Engineer: The target is a DUF4325 domain-containing protein from Nostocales: MNRFIFPTAQSENTVTVCITDVLGDKFCVVCEDGKRVYEHIAAVFNAGKRVRLSFKNGEDITSAFLAEAFFRLYANYPEELVDTSLSIADVNSDDAADIECIIQDVKDFLKNPQRFRDAIVAVMGEDSL

The starting binder is a nanobody, numbered sequentially rather than by an antibody scheme: QVQLVESGGGLVQAGGSLRLSCAASGFTSSAIFVGWYRQAPGKQRELVAAIIGYDMEIYGDSVKGRFTISRGNAKNTVYLQMNSLSVEDTAVYYCARLTRPRGSTSLDDLEPYWGQGTQVTVSS

This is the structural model for those sequences.
Amino acid sequence: MNRFIFPTAQSENTVTVCITDVLGDKFCVVCEDGKRVYEHIAAVFNAGKRVRLSFKNGEDITSAFLAEAFFRLYANYPEELVDTSLSIADVNSDDAADIECIIQDVKDFLKNPQRFRDAIVAVMGEDSL
Amino acid sequence: QVQLVESGGGLVQAGGSLRLSCAASGFTSSAIFVGWYRQAPGKQRELVAAIIGYDMEIYGDSVKGRFTISRGNAKNTVYLQMNSLSVEDTAVYYCARLTRPRGSTSLDDLEPYWGQGTQVTVSS
């Protein structure tokens, strides 16, 4: 599924969650707030609805913020549910590519954390872990 | 210009505490690994504490229960809280980070980065 399609907000079973509305009126998105964004998405999922996560007016969106939100989503919900129930809106192509990489990292880590440990040992040496 | 900068080192009495910070700048992707290593004079560098991926914390045997690694929520900052310090904890402490190049999803492309180190000296 292409989660970066920008549908018009016409589905009654879809809730738009705007990152700047969740976090306040500022463009600065602090990664501590990744948990807050996760909680709003989770509430919609628990109601059996889909989420359109909008990055409109967001600036300087950090990888730490994104990773915190997506890790919690994929850790607490079935992968297939997140993939079919979450769409990403109002991002440029560079940010979309970054978000997709983070989501894939999260999925890969949750499937096989030991593979990440092994890869780190290969770079850092046997005494690193 | 990617950079890791440690701070918070210094002189402390045995039994005391210190908190080290590692601020990362210039990185465009998340870290697969963030960690603290230390090297005492005449010894090999050893792992102190690390976070692998998102939530897997690991600790060296000699620091378990006394040291805690944590992420700052913003600005790619990692902390090491060091409690119950002893003279054996005297070392240069280094922050280390492994990241992917932007756009990569492969674990074969991990790039290591090291800080310059911060001295911790524990007096008896």

What does the site look like?

Analyst: It is mostly helical. Target Phe71, Val106, Phe109, Phe116, Ile120, Val123, Met124 and Leu129 offer hydrophobic surface, while Asp98 and Asp105 supply negative charge. The structures and binding effects discussed here, however plausible, are computed rather than measured.

Engineer: Binder Asp55 in CDR2 lies against target Phe71. Which direction does binding move with Asp55 to Gly?

Analyst: Nowhere; predicted binding stays flat, and the starting design remains the parent. Glycine makes no lasting contact, which suggests the aspartate contributes little.

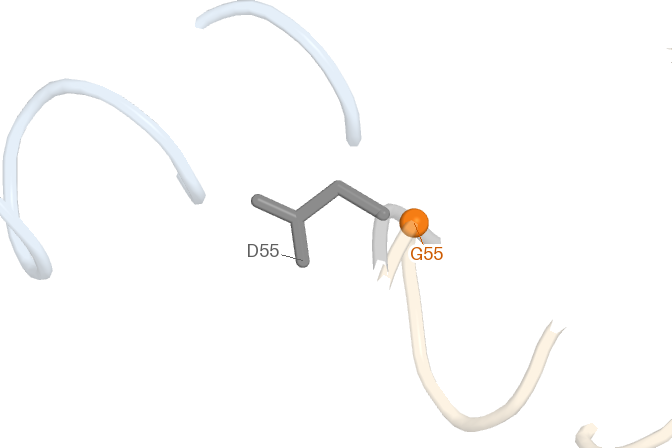
Asp55 to Gly, with the old binder overlaid on the new pose: old side chains are gray, new ones orange and target residues blue, though none is near enough to appear here. These views use one predicted model apiece and draw its polar contacts as dashes; the discussion ignores those that don't recur across predictions.

Engineer: Ile32 in CDR1 touches target Phe116 and Ile120. Does Ile32 to Met make a better or a worse binder?

Analyst: Neither; it is predicted to be comparable, so the parent stays. Methionine keeps target Phe116 and trades Ile120 for Asp105, apparently an even exchange.

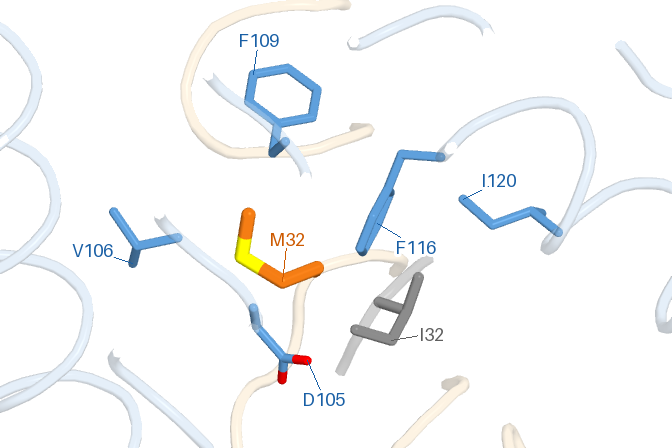
Ile32 to Met, with target Asp105, Phe116 and Ile120.

Engineer: Arg100 in CDR3 forms a salt bridge with target Asp105. Tell me what Arg100 to Tyr does to affinity.

Analyst: It leaves predicted affinity about the same, and arginine stays. Tyrosine rests against target Asp105, so packing may make up for the lost charge pair.

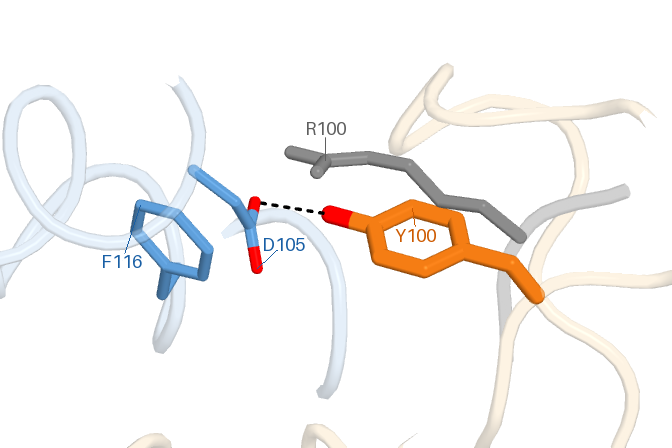
Arg100 to Tyr, with target Asp105 and Phe116.

Engineer: Ser30 in CDR1 grazes target Ser63 and Asp105, and Ile58 in CDR2 hardly reaches target Arg117. Where does binding go with Ser30 to Arg plus Ile58 to Trp?

Analyst: Upward, in the prediction, and this mutant becomes the parent. Arg30 forms a salt bridge with target Asp105. Trp58 lies against target Ser128 and Leu129 and hydrogen-bonds to the Ser128 backbone. Both charge pairing and the larger ring could help, but their effects cannot be separated here.

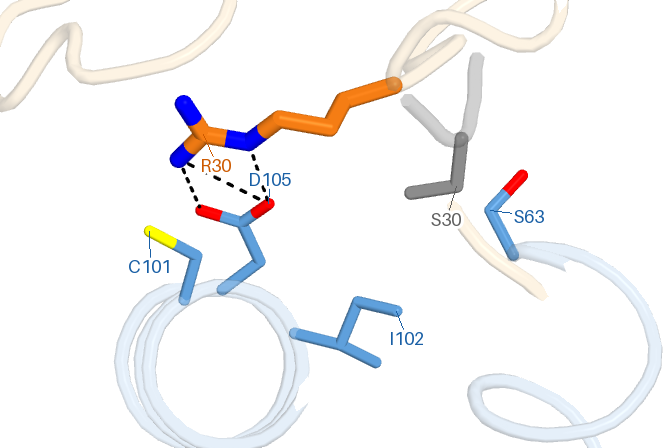
Ser30 to Arg, with target Ser63, Cys101, Ile102 and Asp105.

Engineer: Binder Arg30 now pairs with target Asp105. Is the binder better or worse with Arg30 to Pro?

Analyst: Neither, as modelled, so Arg30 stays. Proline settles against target Ser63, Ala67 and Ile102. The salt bridge seems replaceable by compact packing.

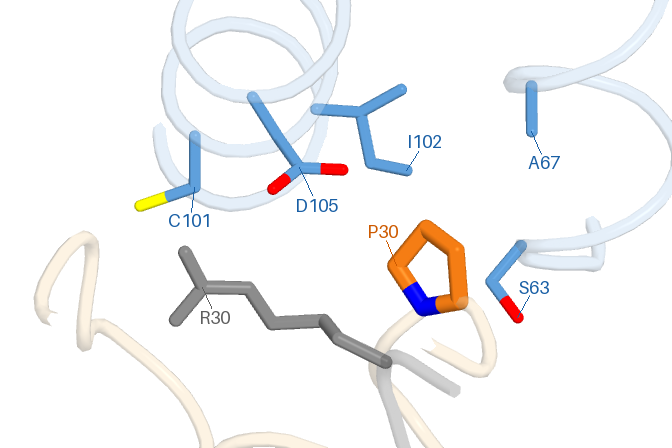
Arg30 to Pro, with target Ser63, Ala67, Ile102 and Asp105.

Engineer: Binder Asp55 still touches target Phe71. Which way does binding move with Asp55 to Phe?

Analyst: Predicted binding rises, and Phe55 is carried forward. Its ring meets target Ala67 and Phe71, while binder Tyr54 gives up its contact with Phe71. Since merely removing the acid with glycine made little difference, the gain probably comes from added hydrophobic packing.

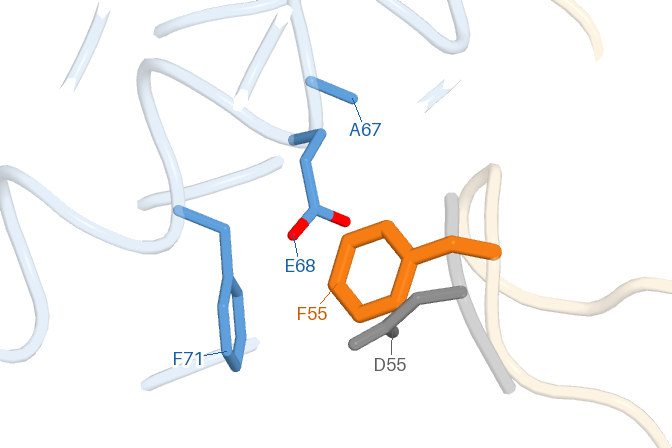
Asp55 to Phe, with the old binder overlaid on the new pose, beside target Ala67, Glu68 and Phe71.

Engineer: Arg102 in CDR3 touches target Asp94 and forms a salt bridge with Asp98. What does Arg102 to Pro do to affinity?

Analyst: It lowers predicted affinity, so the parent stands. Proline has no stable contact with the target. Losing a positive charge beside these acids is the likely cost, though proline may also constrain the loop.

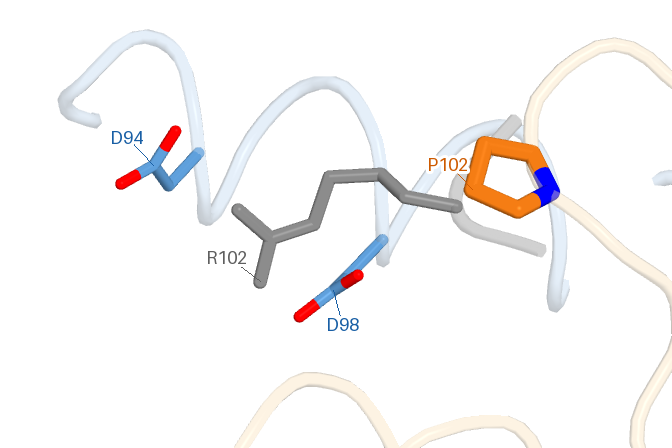
Arg102 to Pro, with target Asp94 and Asp98.

Engineer: Ile52 in CDR2 sits against target Ile120 and Leu129. Does Ile52 to Leu give a better or a worse binder?

Analyst: A worse one, by prediction, and isoleucine stays. Leucine touches the same residues, so its contacts do not explain the drop. Some packing is lost elsewhere, including that of binder Thr105 on target Cys101 and Gln104.

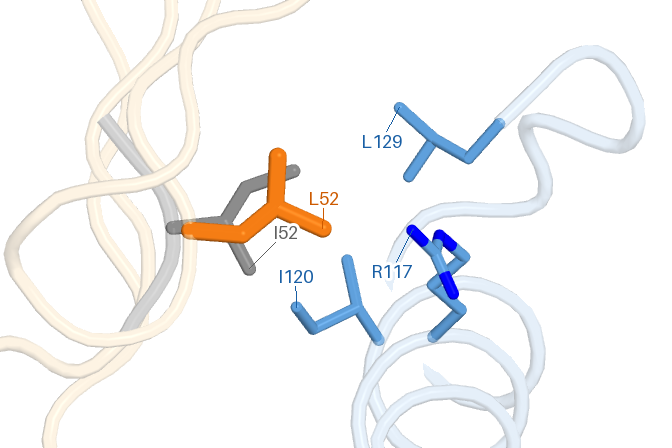
Ile52 to Leu, with target Arg117, Ile120 and Leu129.

Engineer: Binder Arg30 touches target Cys101 and Ile102 and pairs with Asp105. Tyr54 in CDR2 contacts target Ser63, Ala67 and Asp105, hydrogen-bonding to the last. Tell me what Arg30 to Lys with Tyr54 to Pro does to affinity.

Analyst: Together they lower computed affinity, and neither is kept. Lys30 touches target Asp98, and Pro54 meets target Asp105, Val106 and Phe109. Losing both the salt bridge and the hydrogen bond to Asp105 may be the cost, but neither mutation can be blamed alone.

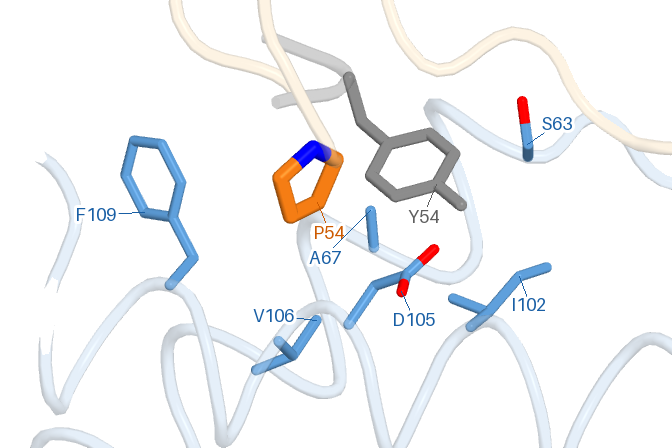
Tyr54 to Pro, with target Ser63, Ala67, Asp105, Val106 and Phe109.

Engineer: Gly53 in CDR2 only brushes target Phe109. Which direction does binding take with Gly53 to Met?

Analyst: It stays flat in the prediction, and the parent is unchanged. Methionine reaches target Asp105, Val106, Phe109 and Phe116. Meanwhile binder Arg30 switches from target Asp105 to Asp98, and binder Arg71 and Thr105 lose contacts. Accommodating the long side chain may offset its new packing.

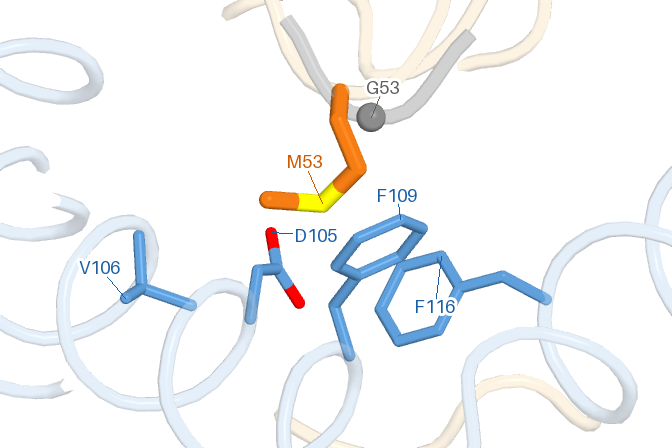
Gly53 to Met, with target Asp105, Val106, Phe109 and Phe116.

Engineer: Met56 in CDR2 leans on target Phe109. Is Met56 to Glu a better or a worse binder?

Analyst: Neither; predicted binding is comparable, and methionine stays. Glutamate forms a salt bridge with target Arg117, which plausibly compensates for the lost hydrophobic contact.

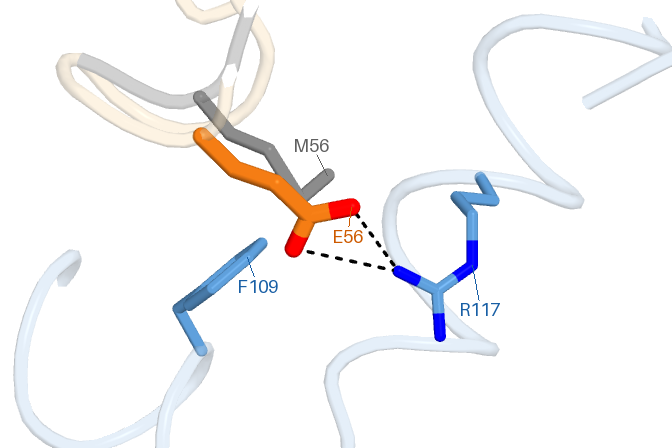
Met56 to Glu, with target Phe109 and Arg117.

Engineer: Thr105 in CDR3 rests on target Cys101 and Gln104. What happens to affinity with Thr105 to His?

Analyst: It is predicted to fall, so threonine stays. Histidine only skims target Gln104. The bulkier ring probably fits less well against this helix, and a new salt bridge from binder Lys75 to target Asp60 does not make up the difference.

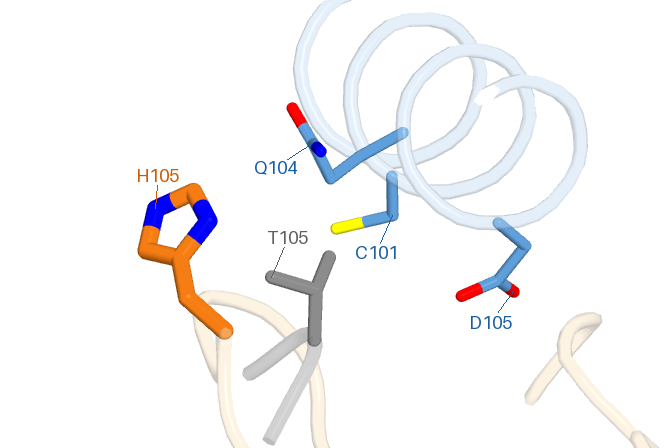
Thr105 to His, with target Cys101, Gln104 and Asp105.

Engineer: Ala96 in CDR3 has only slight contact with target Met124. Where does binding move with Ala96 to Tyr?

Analyst: Sharply downward, as predicted, and alanine stays. This mutant cannot be placed reliably on the target, so its contacts are unknown. One possibility is that the base of the loop has no room for a large ring.

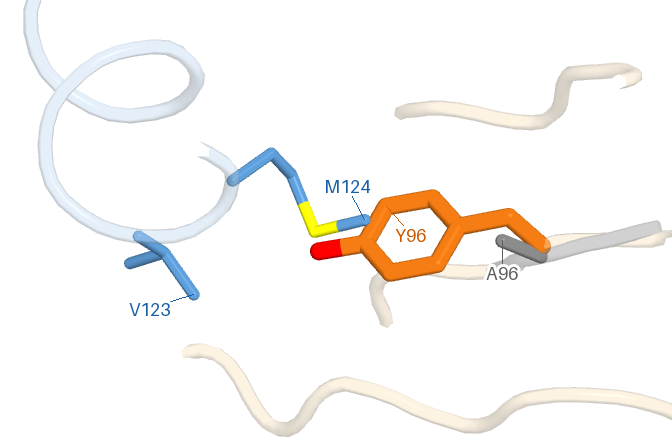
Ala96 to Tyr, with the mutant overlaid on the parent's pose, beside target Val123 and Met124.

Engineer: Binder Trp58 covers target Ser128 and Leu129, and Leu98 in CDR3 contacts target Ile120, Val123 and Met124. Do Trp58 to Ile and Leu98 to Tyr together make the binder better or worse?

Analyst: Worse, by prediction, so the parent holds. Ile58 keeps only target Leu129, and Tyr98 keeps target Ile120 and Met124 but loses Val123. Poorer packing at either position could be responsible.

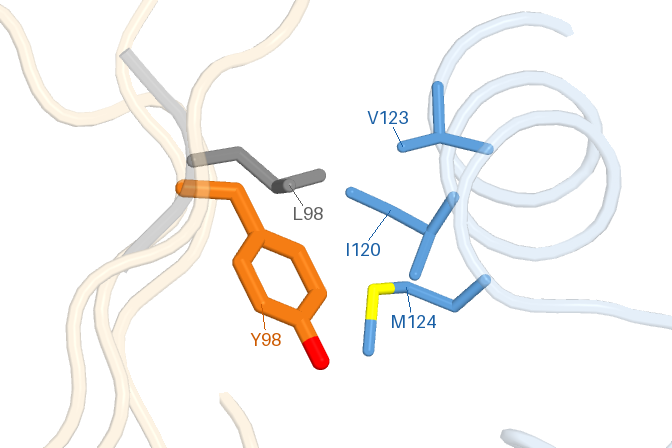
Leu98 to Tyr, with target Ile120, Val123 and Met124.

Engineer: Binder Arg100 still has its salt bridge with target Asp105. Tell me what Arg100 to His does to affinity.

Analyst: It lowers expected affinity, and arginine is retained. Histidine makes a hydrogen bond to target Asp105 instead. Tyrosine was tolerated in an earlier parent, so charge alone is an incomplete explanation; histidine may supply neither arginine's charge pairing nor tyrosine's packing.

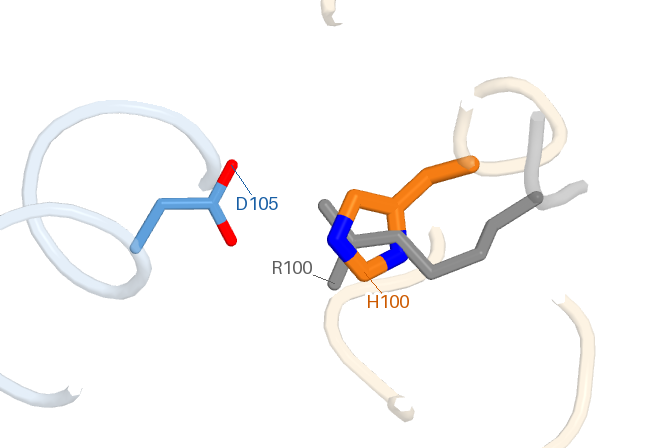
Arg100 to His, with target Asp105.

Engineer: Binder Gly53 still scarcely reaches target Phe109. Which way does binding go with Gly53 to Val?

Analyst: Upward, as modelled, and this mutant becomes the parent. Valine nestles against target Val106, Phe109 and Phe116. Binder Tyr54 gains target Ile102, and binder Phe55 gains target Ala64 and Glu68, although binder Arg30 loses its bridge to target Asp105. Methionine reached the same patch without benefit, so a short, branched side chain probably fits better and helps seat its neighbours.

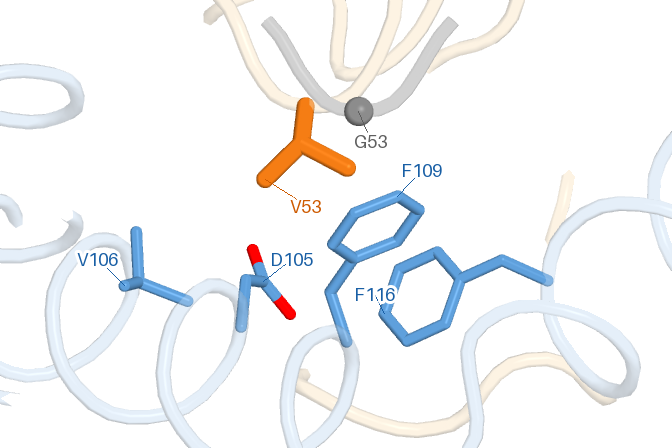
Gly53 to Val, with target Asp105, Val106, Phe109 and Phe116.

Engineer: In this parent, binder Met56 touches both target Phe71 and Phe109. Does Met56 to Glu make a better or a worse binder here?

Analyst: A worse one, in the prediction, so methionine stays. Glutamate again pairs with target Arg117, but binder Phe55 loses target Ala64 and Glu68. The same mutation was neutral earlier; it likely costs more now because there is more packing to lose.

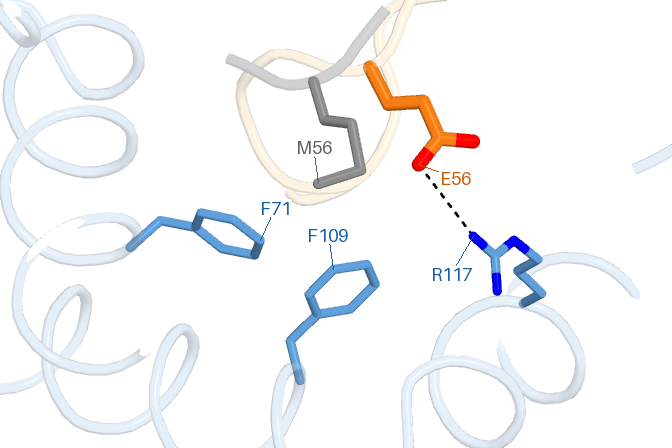
Met56 to Glu, with target Phe71, Phe109 and Arg117.

Engineer: Which design comes out best overall?

Analyst: The one carrying Ser30 to Arg, Gly53 to Val, Asp55 to Phe and Ile58 to Trp. It is predicted to bind far better than the start, with a confidently modelled interface. Its sequence is: QVQLVESGGGLVQAGGSLRLSCAASGFTSRAIFVGWYRQAPGKQRELVAAIIVYFMEWYGDSVKGRFTISRGNAKNTVYLQMNSLSVEDTAVYYCARLTRPRGSTSLDDLEPYWGQGTQVTVSS

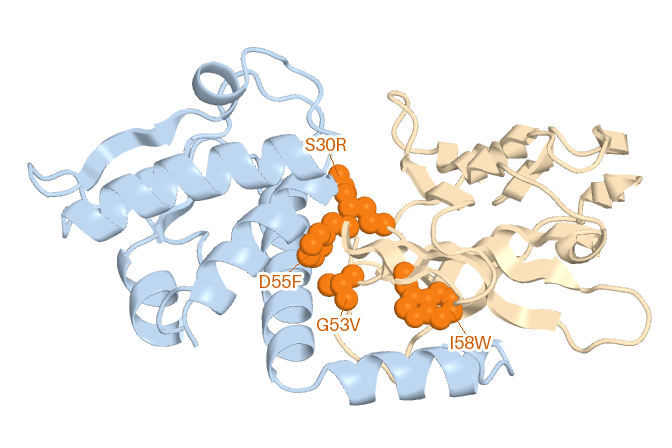
The whole final complex, with the target pale blue, the binder pale orange and side chains that differ from the start as orange spheres.

Engineer: What does this target want from a binder?

Analyst: The predictions favor well-fitted hydrophobic side chains in CDR2. That means a compact valine at 53 against target Val106, Phe109 and Phe116, an aromatic ring at 55 against target Ala67 and Phe71, and Ile52 and Met56 left in place. Binder Trp58 near target Leu129 and binder Leu98 against target Ile120, Val123 and Met124 also look useful, though the evidence comes only from paired mutations.

Along the acidic stretch, they favor binder Arg102 facing target Asp98, binder Arg100 and probably Tyr54 facing target Asp105, and the small binder Thr105 against target Cys101 and Gln104. Binder position 30 is more permissive, accepting proline as well as arginine, which ends up paired with target Asp98.

They argue against bulky rings at binder positions 96 and 105, proline at 102, histidine at 100, leucine at 52, and glutamate at 56 once Val53 is present.